# A Nanobody Against an Archaeal Toprim-Domain Protein: Which Side Chains Mattered

The target was a Toprim domain-containing protein from Archaea, possibly a single domain of a longer chain. Toprim domains are best known from topoisomerases and primases.

Target sequence: MDPKETLETLNEIMDEMDKASRIMPIIVEGLKDRMALRSLGINGHIIVLNDGDTILGTCEKLAREWSAVIIFTDWDQKGGELAHALMDAMRSMEISYDSEYRANISALVKKDVKDVEGLPSLMRRMRMLSGGGRAVF

The site lay on one face of this protein. Helices supplied Arg22, Ile23, Leu31, Arg34, Met35, Arg38 and Ser39; a loop supplied Gly41, Asn43, Gly44 and His45; and a strand supplied Ile46. Two features stood out: a cluster of positively charged arginines, and a polar loop centered on Asn43.

The binder was a nanobody, a single antibody domain that reads its target mainly through three loops, CDR1, CDR2 and CDR3. Residues are numbered sequentially along each chain.

Starting nanobody: DVQLQESGGGLVQAGGSLRLSCAASGSISSFFSVGWWRQAPGKEREFVARILDGVDTNLADSVKGRFTISIDSAENTLALQMNRLKPEDTAVYYCFAEDENQYWGQGTQVTVSS

Computed backbone of the complex, before any changes:
Amino acid sequence: MDPKETLETLNEIMDEMDKASRIMPIIVEGLKDRMALRSLGINGHIIVLNDGDTILGTCEKLAREWSAVIIFTDWDQKGGELAHALMDAMRSMEISYDSEYRANISALVKKDVKDVEGLPSLMRRMRMLSGGGRAVF
Amino acid sequence: DVQLQESGGGLVQAGGSLRLSCAASGSISSFFSVGWWRQAPGKEREFVARILDGVDTNLADSVKGRFTISIDSAENTLALQMNRLKPEDTAVYYCFAEDENQYWGQGTQVTVSS
């Protein structure tokens, strides 16, 4: 896969996700994931999951304030299981959610990074590989 | 417990300027992100501007070229310089800071009259 095309696609997804985050929160697993998204230009609402809450309790709290959410947990096994559990609970409670940003980014990066925290470093590396085009690099 | 205190709001004629300040109980430069949001009556709170890691600035499209965000290290404050104000800039402006937690100020009213 061409790093330049991958980076352009990632940047487009990040821009769209930033706009969406202005009206619906992005749900991440940890503090470092939120910091990573901020560094990538996501300026809207980002909520870090609370380890002390059940899945159902989390969904109930979100539904009180938000009509829809973006699920953006890590791409490792635990993050995927958490995403599915959140989606199942939200479907059963008829709460709207988006899981496509997570899926689309996962498809582009899952071989290189397993967590949201790792995205900034990966994208910097892709930028360097793309920007070194004086000759074949 | 971090406390954020806004000041500098008020009534101003369209085309005028205001400078908002936000003081924190701790060092303003210690936050990962500091910024401003605003909320007009009957609307959702919306992003205005922020500084990431003390250096990386971003402003909403609706205020670019008119507003400037900065940190005053000597005064330990976050500032929002608002120029060429329009009636649609009328809102309560909230200081926002973020580290392990997210903190909001109480808000300061900005009213722009035509």

Structures and outcomes alike were computed, not measured, so every effect described here is a plausible prediction that no experiment has confirmed. Each variant was compared with the current lead, which at the outset was the starting nanobody.

## 1. Leucine 52 to isoleucine, glutamine 102 to glutamate

Leu52, in CDR2, packed against the target's Arg38 and Ser39. Gln102, in CDR3, lay against Arg34, and its side chain hydrogen-bonded to the backbone of Ile46. The first mutation only reshaped a greasy side chain; the second put a negative charge where a neutral amide had been.

Together they were predicted to impair binding severely, and the lead stayed as it was. The model found no dependable placement for the variant, so there were no new contacts to read. Losing the amide of Gln102 may have disturbed the link to Ile46, but the pair was tested together and the blame cannot be divided.

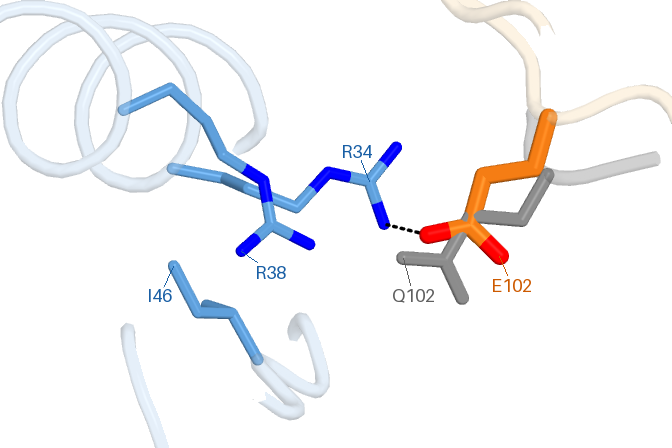
Glutamine 102 to glutamate, with the old side chain in gray, the new one in orange and the target's Arg34, Arg38 and Ile46 in blue. The close-ups each come from a single predicted structure, whose polar contacts are dashed; some don't hold up in repeat predictions, and the text doesn't count them.

## 2. Glutamate 98 to glutamine

Glu98, in CDR3, sat among the target's arginines. It packed on Arg34 and formed salt bridges with both Arg34 and Arg38. Glutamine has nearly the same size and shape but no charge, which made this a clean test of the charge itself.

The calculation strongly disfavored the change, and the starting nanobody remained the lead. Again no trustworthy pose emerged. The likely reason is electrostatic: a neutral amide cannot form a salt bridge with an arginine.

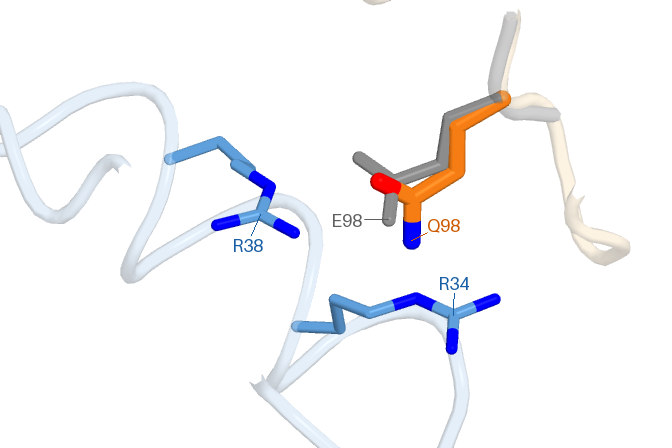
Glutamate 98 to glutamine, laid onto the earlier design's pose, with the target's Arg34 and Arg38.

## 3. Arginine 50 to valine, phenylalanine 96 to leucine

Arg50, in CDR2, reached the polar loop, where it packed on the target's Asn43 and hydrogen-bonded to it. Phe96, at the start of CDR3, made only marginal contact with Arg38. The variant replaced a long, charged side chain with a short greasy one, and an aromatic ring with a smaller aliphatic group.

A large loss of affinity was predicted, and the lead did not change. With no reliable pose, the new side chains could not be assigned contacts. Valine cannot hydrogen-bond through its side chain, which may have cost the link to Asn43, though the share owed to Phe96 remained unknown.

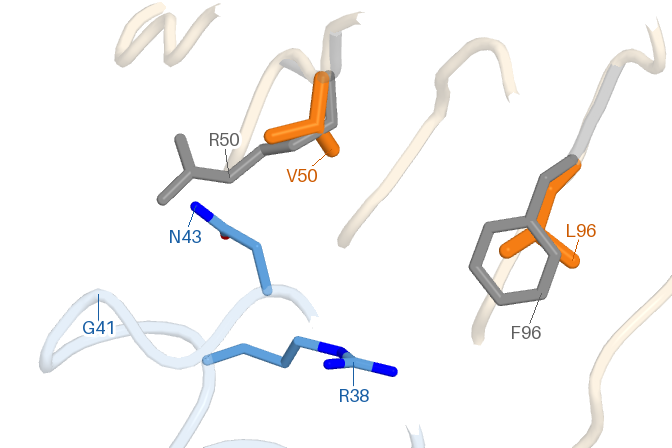
Arginine 50 to valine and phenylalanine 96 to leucine, laid onto the earlier design's pose, with the target's Arg38, Gly41 and Asn43.

## 4. Phenylalanine 32 to leucine

Phe32 was the main CDR1 contact, its ring resting on the target's Met35 and Arg38. Leucine would keep the position hydrophobic while giving up the aromatic ring and some of its surface.

This mutation, made alone, was expected to reduce affinity greatly, so it was not carried forward. The model could not place the variant with confidence. Leucine's smaller, non-aromatic side chain probably covered Met35 and Arg38 less well.

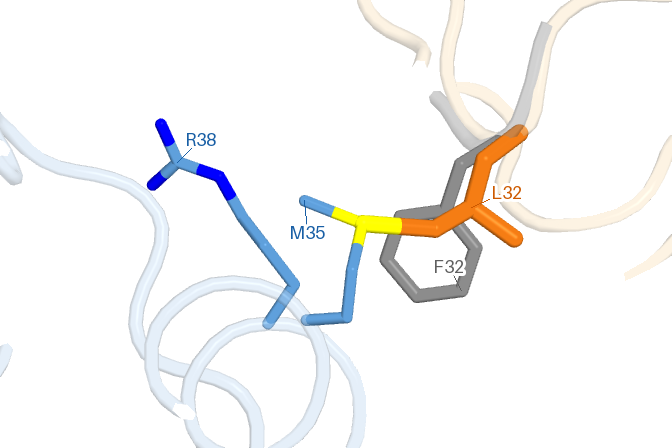
Phenylalanine 32 to leucine, with the target's Met35 and Arg38.

## 5. Leucine 52 to isoleucine, glutamate 98 to leucine

Here the Leu52 mutation returned with a new partner. Leu52 still packed on the target's Arg38 and Ser39, and Glu98 still held its salt bridges to Arg34 and Arg38. This time Glu98 became fully hydrophobic.

The pair was predicted to impair binding by a wide margin, and the lead stood. No dependable pose was available. Leucine, like the glutamine tried earlier at position 98, carries no charge to pair with the arginines, so that loss probably contributed. What isoleucine 52 did by itself was still unresolved.

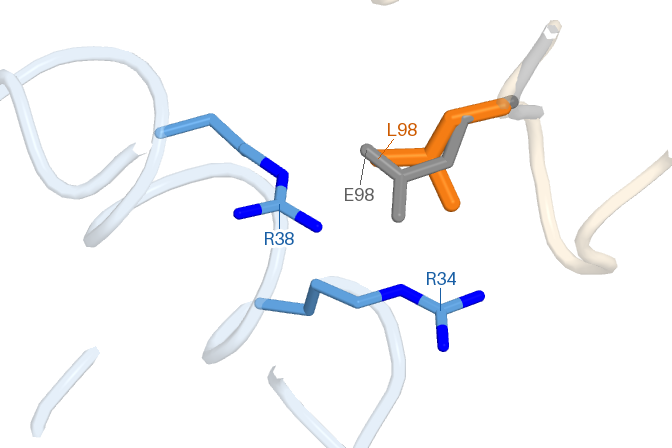
Glutamate 98 to leucine, laid onto the earlier design's pose, with the target's Arg34 and Arg38.

## 6. Arginine 50 to aspartate

Back at Arg50, with its packing and hydrogen bond to the target's Asn43, the question was whether an acidic residue could serve. Aspartate is polar and can hydrogen-bond, but it is much shorter and carries the opposite charge.

The answer was a large predicted loss, and the lead was kept. No new contacts could be read with confidence. The shorter side chain probably could not reach as far as arginine did, so being polar was not enough.

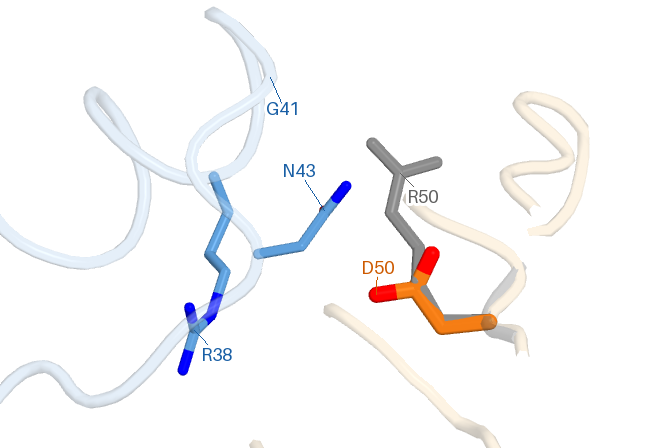
Arginine 50 to aspartate, laid onto the earlier design's pose, with the target's Arg38, Gly41 and Asn43.

## 7. Glutamate 100 to leucine

Glu100, in CDR3, packed on the target's Leu31, while its backbone hydrogen-bonded to Arg34. A leucine here would set one greasy side chain against another.

The variant was predicted to bind less well, a plain loss but a smaller one than those before it, and the lead was unchanged. Leu100 did pack on Leu31, yet the backbone hydrogen bond to Arg34 was no longer seen. Its absence may explain why the hydrophobic match brought no benefit.

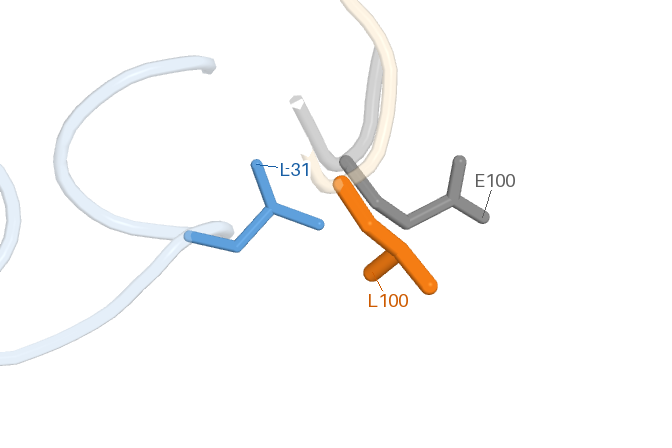
Glutamate 100 to leucine, with the target's Leu31.

## 8. Valine 55 to glycine

Val55 sat in CDR2 but had no steady contact with the target. Changing it to glycine removed the whole side chain and allowed the loop more freedom.

This mutation was predicted to improve binding, and the variant became the current lead. Gly55 touched the target no more than Val55 had, and Glu98 even lost its packing on Arg34. The contacts therefore do not explain the gain.

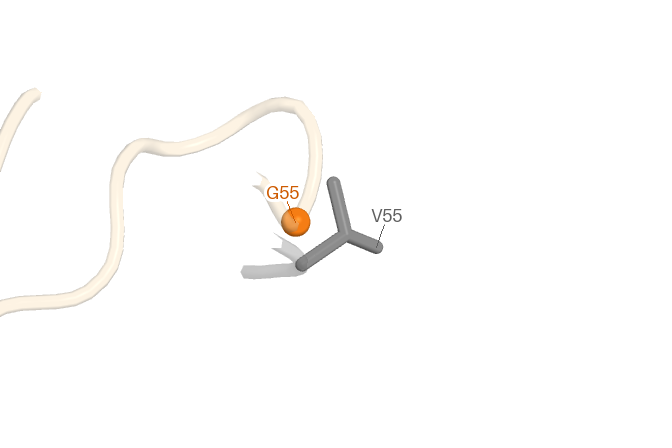
Valine 55 to glycine, with no target residue close enough to be drawn.

## 9. Leucine 52 to phenylalanine

In the new lead, carrying Gly55, Leu52 still packed on the target's Arg38 and Ser39. Phenylalanine offered a larger, aromatic surface at the same spot.

The calculation disfavored it heavily, and the Gly55 design stayed in the lead. Phe52 kept its contact with Arg38 but not with Ser39. Nearby, the binder's Arg50 lost a hydrogen bond to the backbone of Arg38 and instead packed close to that residue, like charge near like charge. The bulkier ring may have pushed Arg50 into this less comfortable position.

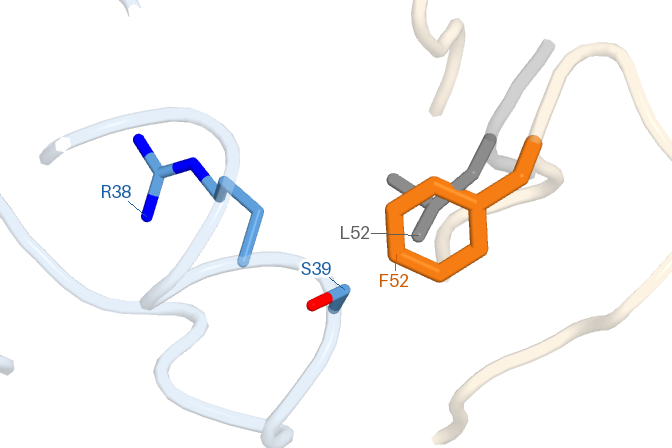
Leucine 52 to phenylalanine, with the target's Arg38 and Ser39.

## 10. Asparagine 58 to isoleucine, glutamate 100 to aspartate

Asn58, in CDR2, hydrogen-bonded to the target's Asn43. Glu100, in the current lead, made only slight contact with Leu31 and Arg34. The variant made the first position greasy and shortened the second while keeping its charge.

Binding was predicted to suffer badly, and the lead held. No pose could be trusted. Isoleucine cannot replace the side-chain hydrogen bond to Asn43, which is a reasonable suspicion, but this pair alone could not settle it.

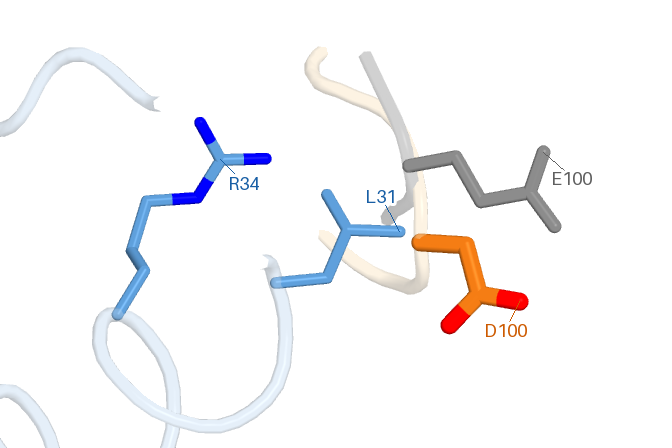
Glutamate 100 to aspartate, with the target's Leu31 and Arg34.

## 11. Phenylalanine 32 to leucine, phenylalanine 96 to tyrosine

The CDR1 mutation now came back in the Gly55 background. Phe32 still rested on the target's Met35 and Arg38, and Phe96 still only grazed Arg38. Tyrosine would add a hydroxyl to Phe96 while keeping its ring.

A severe loss was predicted once more, with no change of lead and no reliable pose. Leucine 32 had been costly alone in the earlier lead, so the missing aromatic ring probably mattered here too. The effect of tyrosine 96 could not be separated.

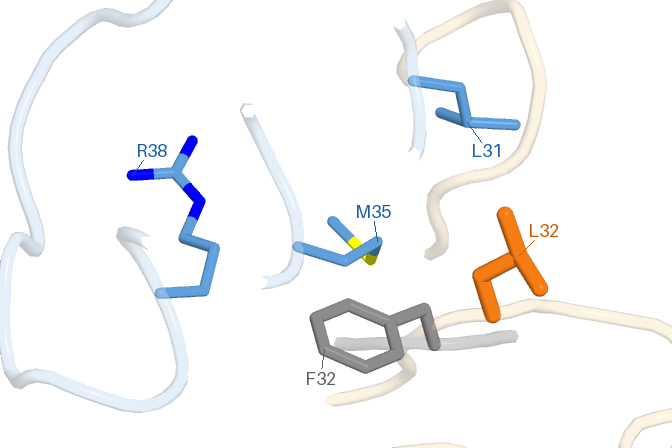
Phenylalanine 32 to leucine, with the target's Leu31, Met35 and Arg38.

## 12. Asparagine 58 to isoleucine

This variant took up the earlier suspicion about Asn58 and its hydrogen bond to the target's Asn43, with Glu100 left untouched.

Isoleucine alone was expected to reduce affinity greatly, and the lead was retained. The model gave no confident placement. The simplest reading is that a purely hydrophobic side chain could not satisfy the polar Asn43.

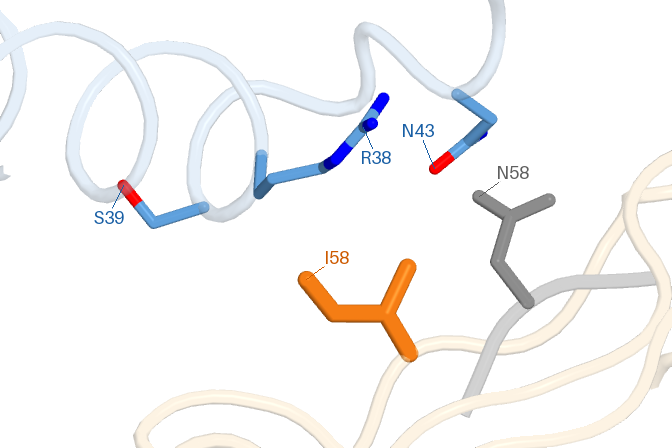
Asparagine 58 to isoleucine, with the target's Arg38, Ser39 and Asn43.

## 13. Glutamate 100 to glutamine

Glu100 made only light contact with the target's Leu31 and Arg34. Glutamine kept its length and polarity but removed its charge.

Predicted binding was essentially unchanged, so the lead was not replaced. Gln100 packed on Leu31 somewhat more firmly, without measurable reward in the calculation. The negative charge at position 100 was apparently not essential, in contrast to the one at position 98.

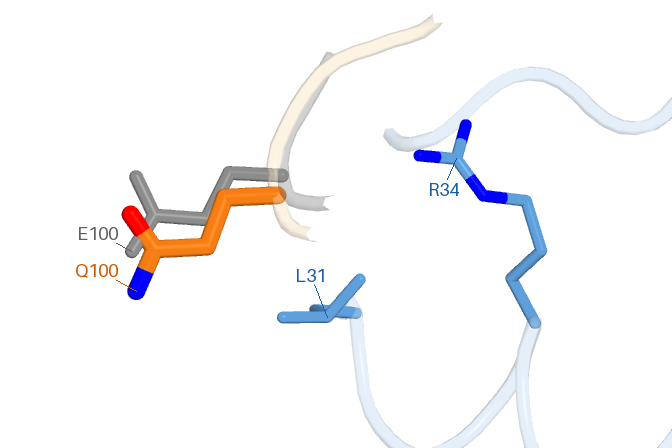
Glutamate 100 to glutamine, with the target's Leu31 and Arg34.

## 14. Glutamate 100 to valine, asparagine 101 to lysine

The next variant went further at position 100, replacing the lightly placed Glu100 with a small hydrophobic residue. Beside it, Asn101 had only brushed the target's Arg34, and lysine gave it a positive charge.

The calculation saw no real difference, and the lead stayed put. Both new residues touched the target as lightly as the old ones had. With so little contact before or after, a small effect is unsurprising, although two opposing effects could also have canceled.

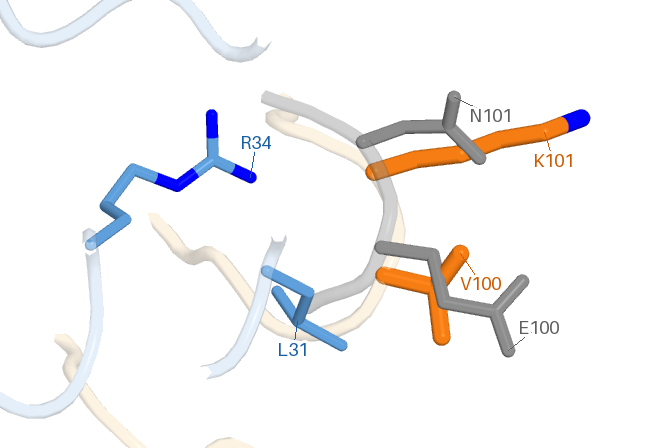
Glutamate 100 to valine and asparagine 101 to lysine, with the target's Leu31 and Arg34.

## 15. Asparagine 58 to serine, asparagine 101 to glycine

Asn58 still held its hydrogen bond to the target's Asn43, and Asn101 still made only slight contact with Arg34. Serine is smaller than asparagine but remains polar; glycine has no side chain at all.

The pair was predicted to improve binding, and this variant became the current lead. Ser58 kept the hydrogen bond to Asn43, Gly101 stayed at the margin, and Glu98 regained its packing on Arg34. That recovered contact may have helped, but the gain cannot be assigned to either mutation.

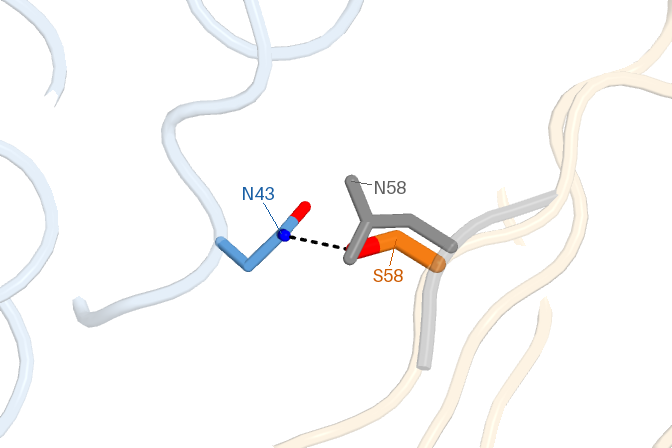
Asparagine 58 to serine, with the target's Asn43.

## The best design and what this target wants

That variant was the best of the series, predicted to bind far better than the starting nanobody. It differed from the start by glycine 55, serine 58 and glycine 101.

Final nanobody: DVQLQESGGGLVQAGGSLRLSCAASGSISSFFSVGWWRQAPGKEREFVARILDGGDTSLADSVKGRFTISIDSAENTLALQMNRLKPEDTAVYYCFAEDEGQYWGQGTQVTVSS

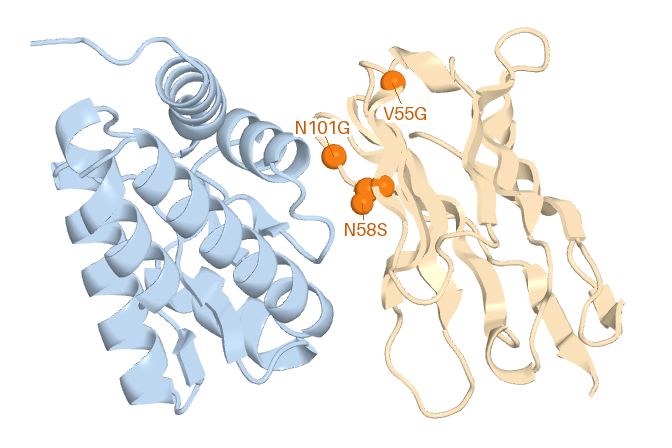
The whole final complex, with the target in pale blue, the binder in pale orange and the side chains that differ from the start as orange spheres.

The predictions favored a binder that answers the arginine cluster with a negative charge. Position 98 carried that role: glutamate bridged Arg34 and Arg38, and both neutral replacements coincided with large losses, one of them tested alone. Position 32 favored an aromatic ring against Leu31, Met35 and Arg38; leucine fared badly both times.

Around Asn43, the predictions favored polar side chains that could hydrogen-bond. Position 58 accepted asparagine or serine but not isoleucine. Position 50 favored the long arginine, with aspartate clearly disfavored and valine doubtful because it was tested only in a pair. At position 52, leucine suited the surface by Arg38 better than the bulkier phenylalanine, while isoleucine was never tested alone. Glutamine 102, bonded to the backbone of Ile46, looked worth keeping, though its one replacement was also paired.

Position 100 was more forgiving: glutamine made little difference, and neither did valine alongside lysine 101, but leucine was worse in the starting background. Glycine 55 was favored without any contact to explain it, a reminder that a useful mutation need not touch the target. Trp37 and Phe47 also lined the interface, against Gly44 and His45 and against Arg22 and Asn43, but were never varied. Overall, the predictions advise against removing the charge at 98, the ring at 32 or the polar group at 58.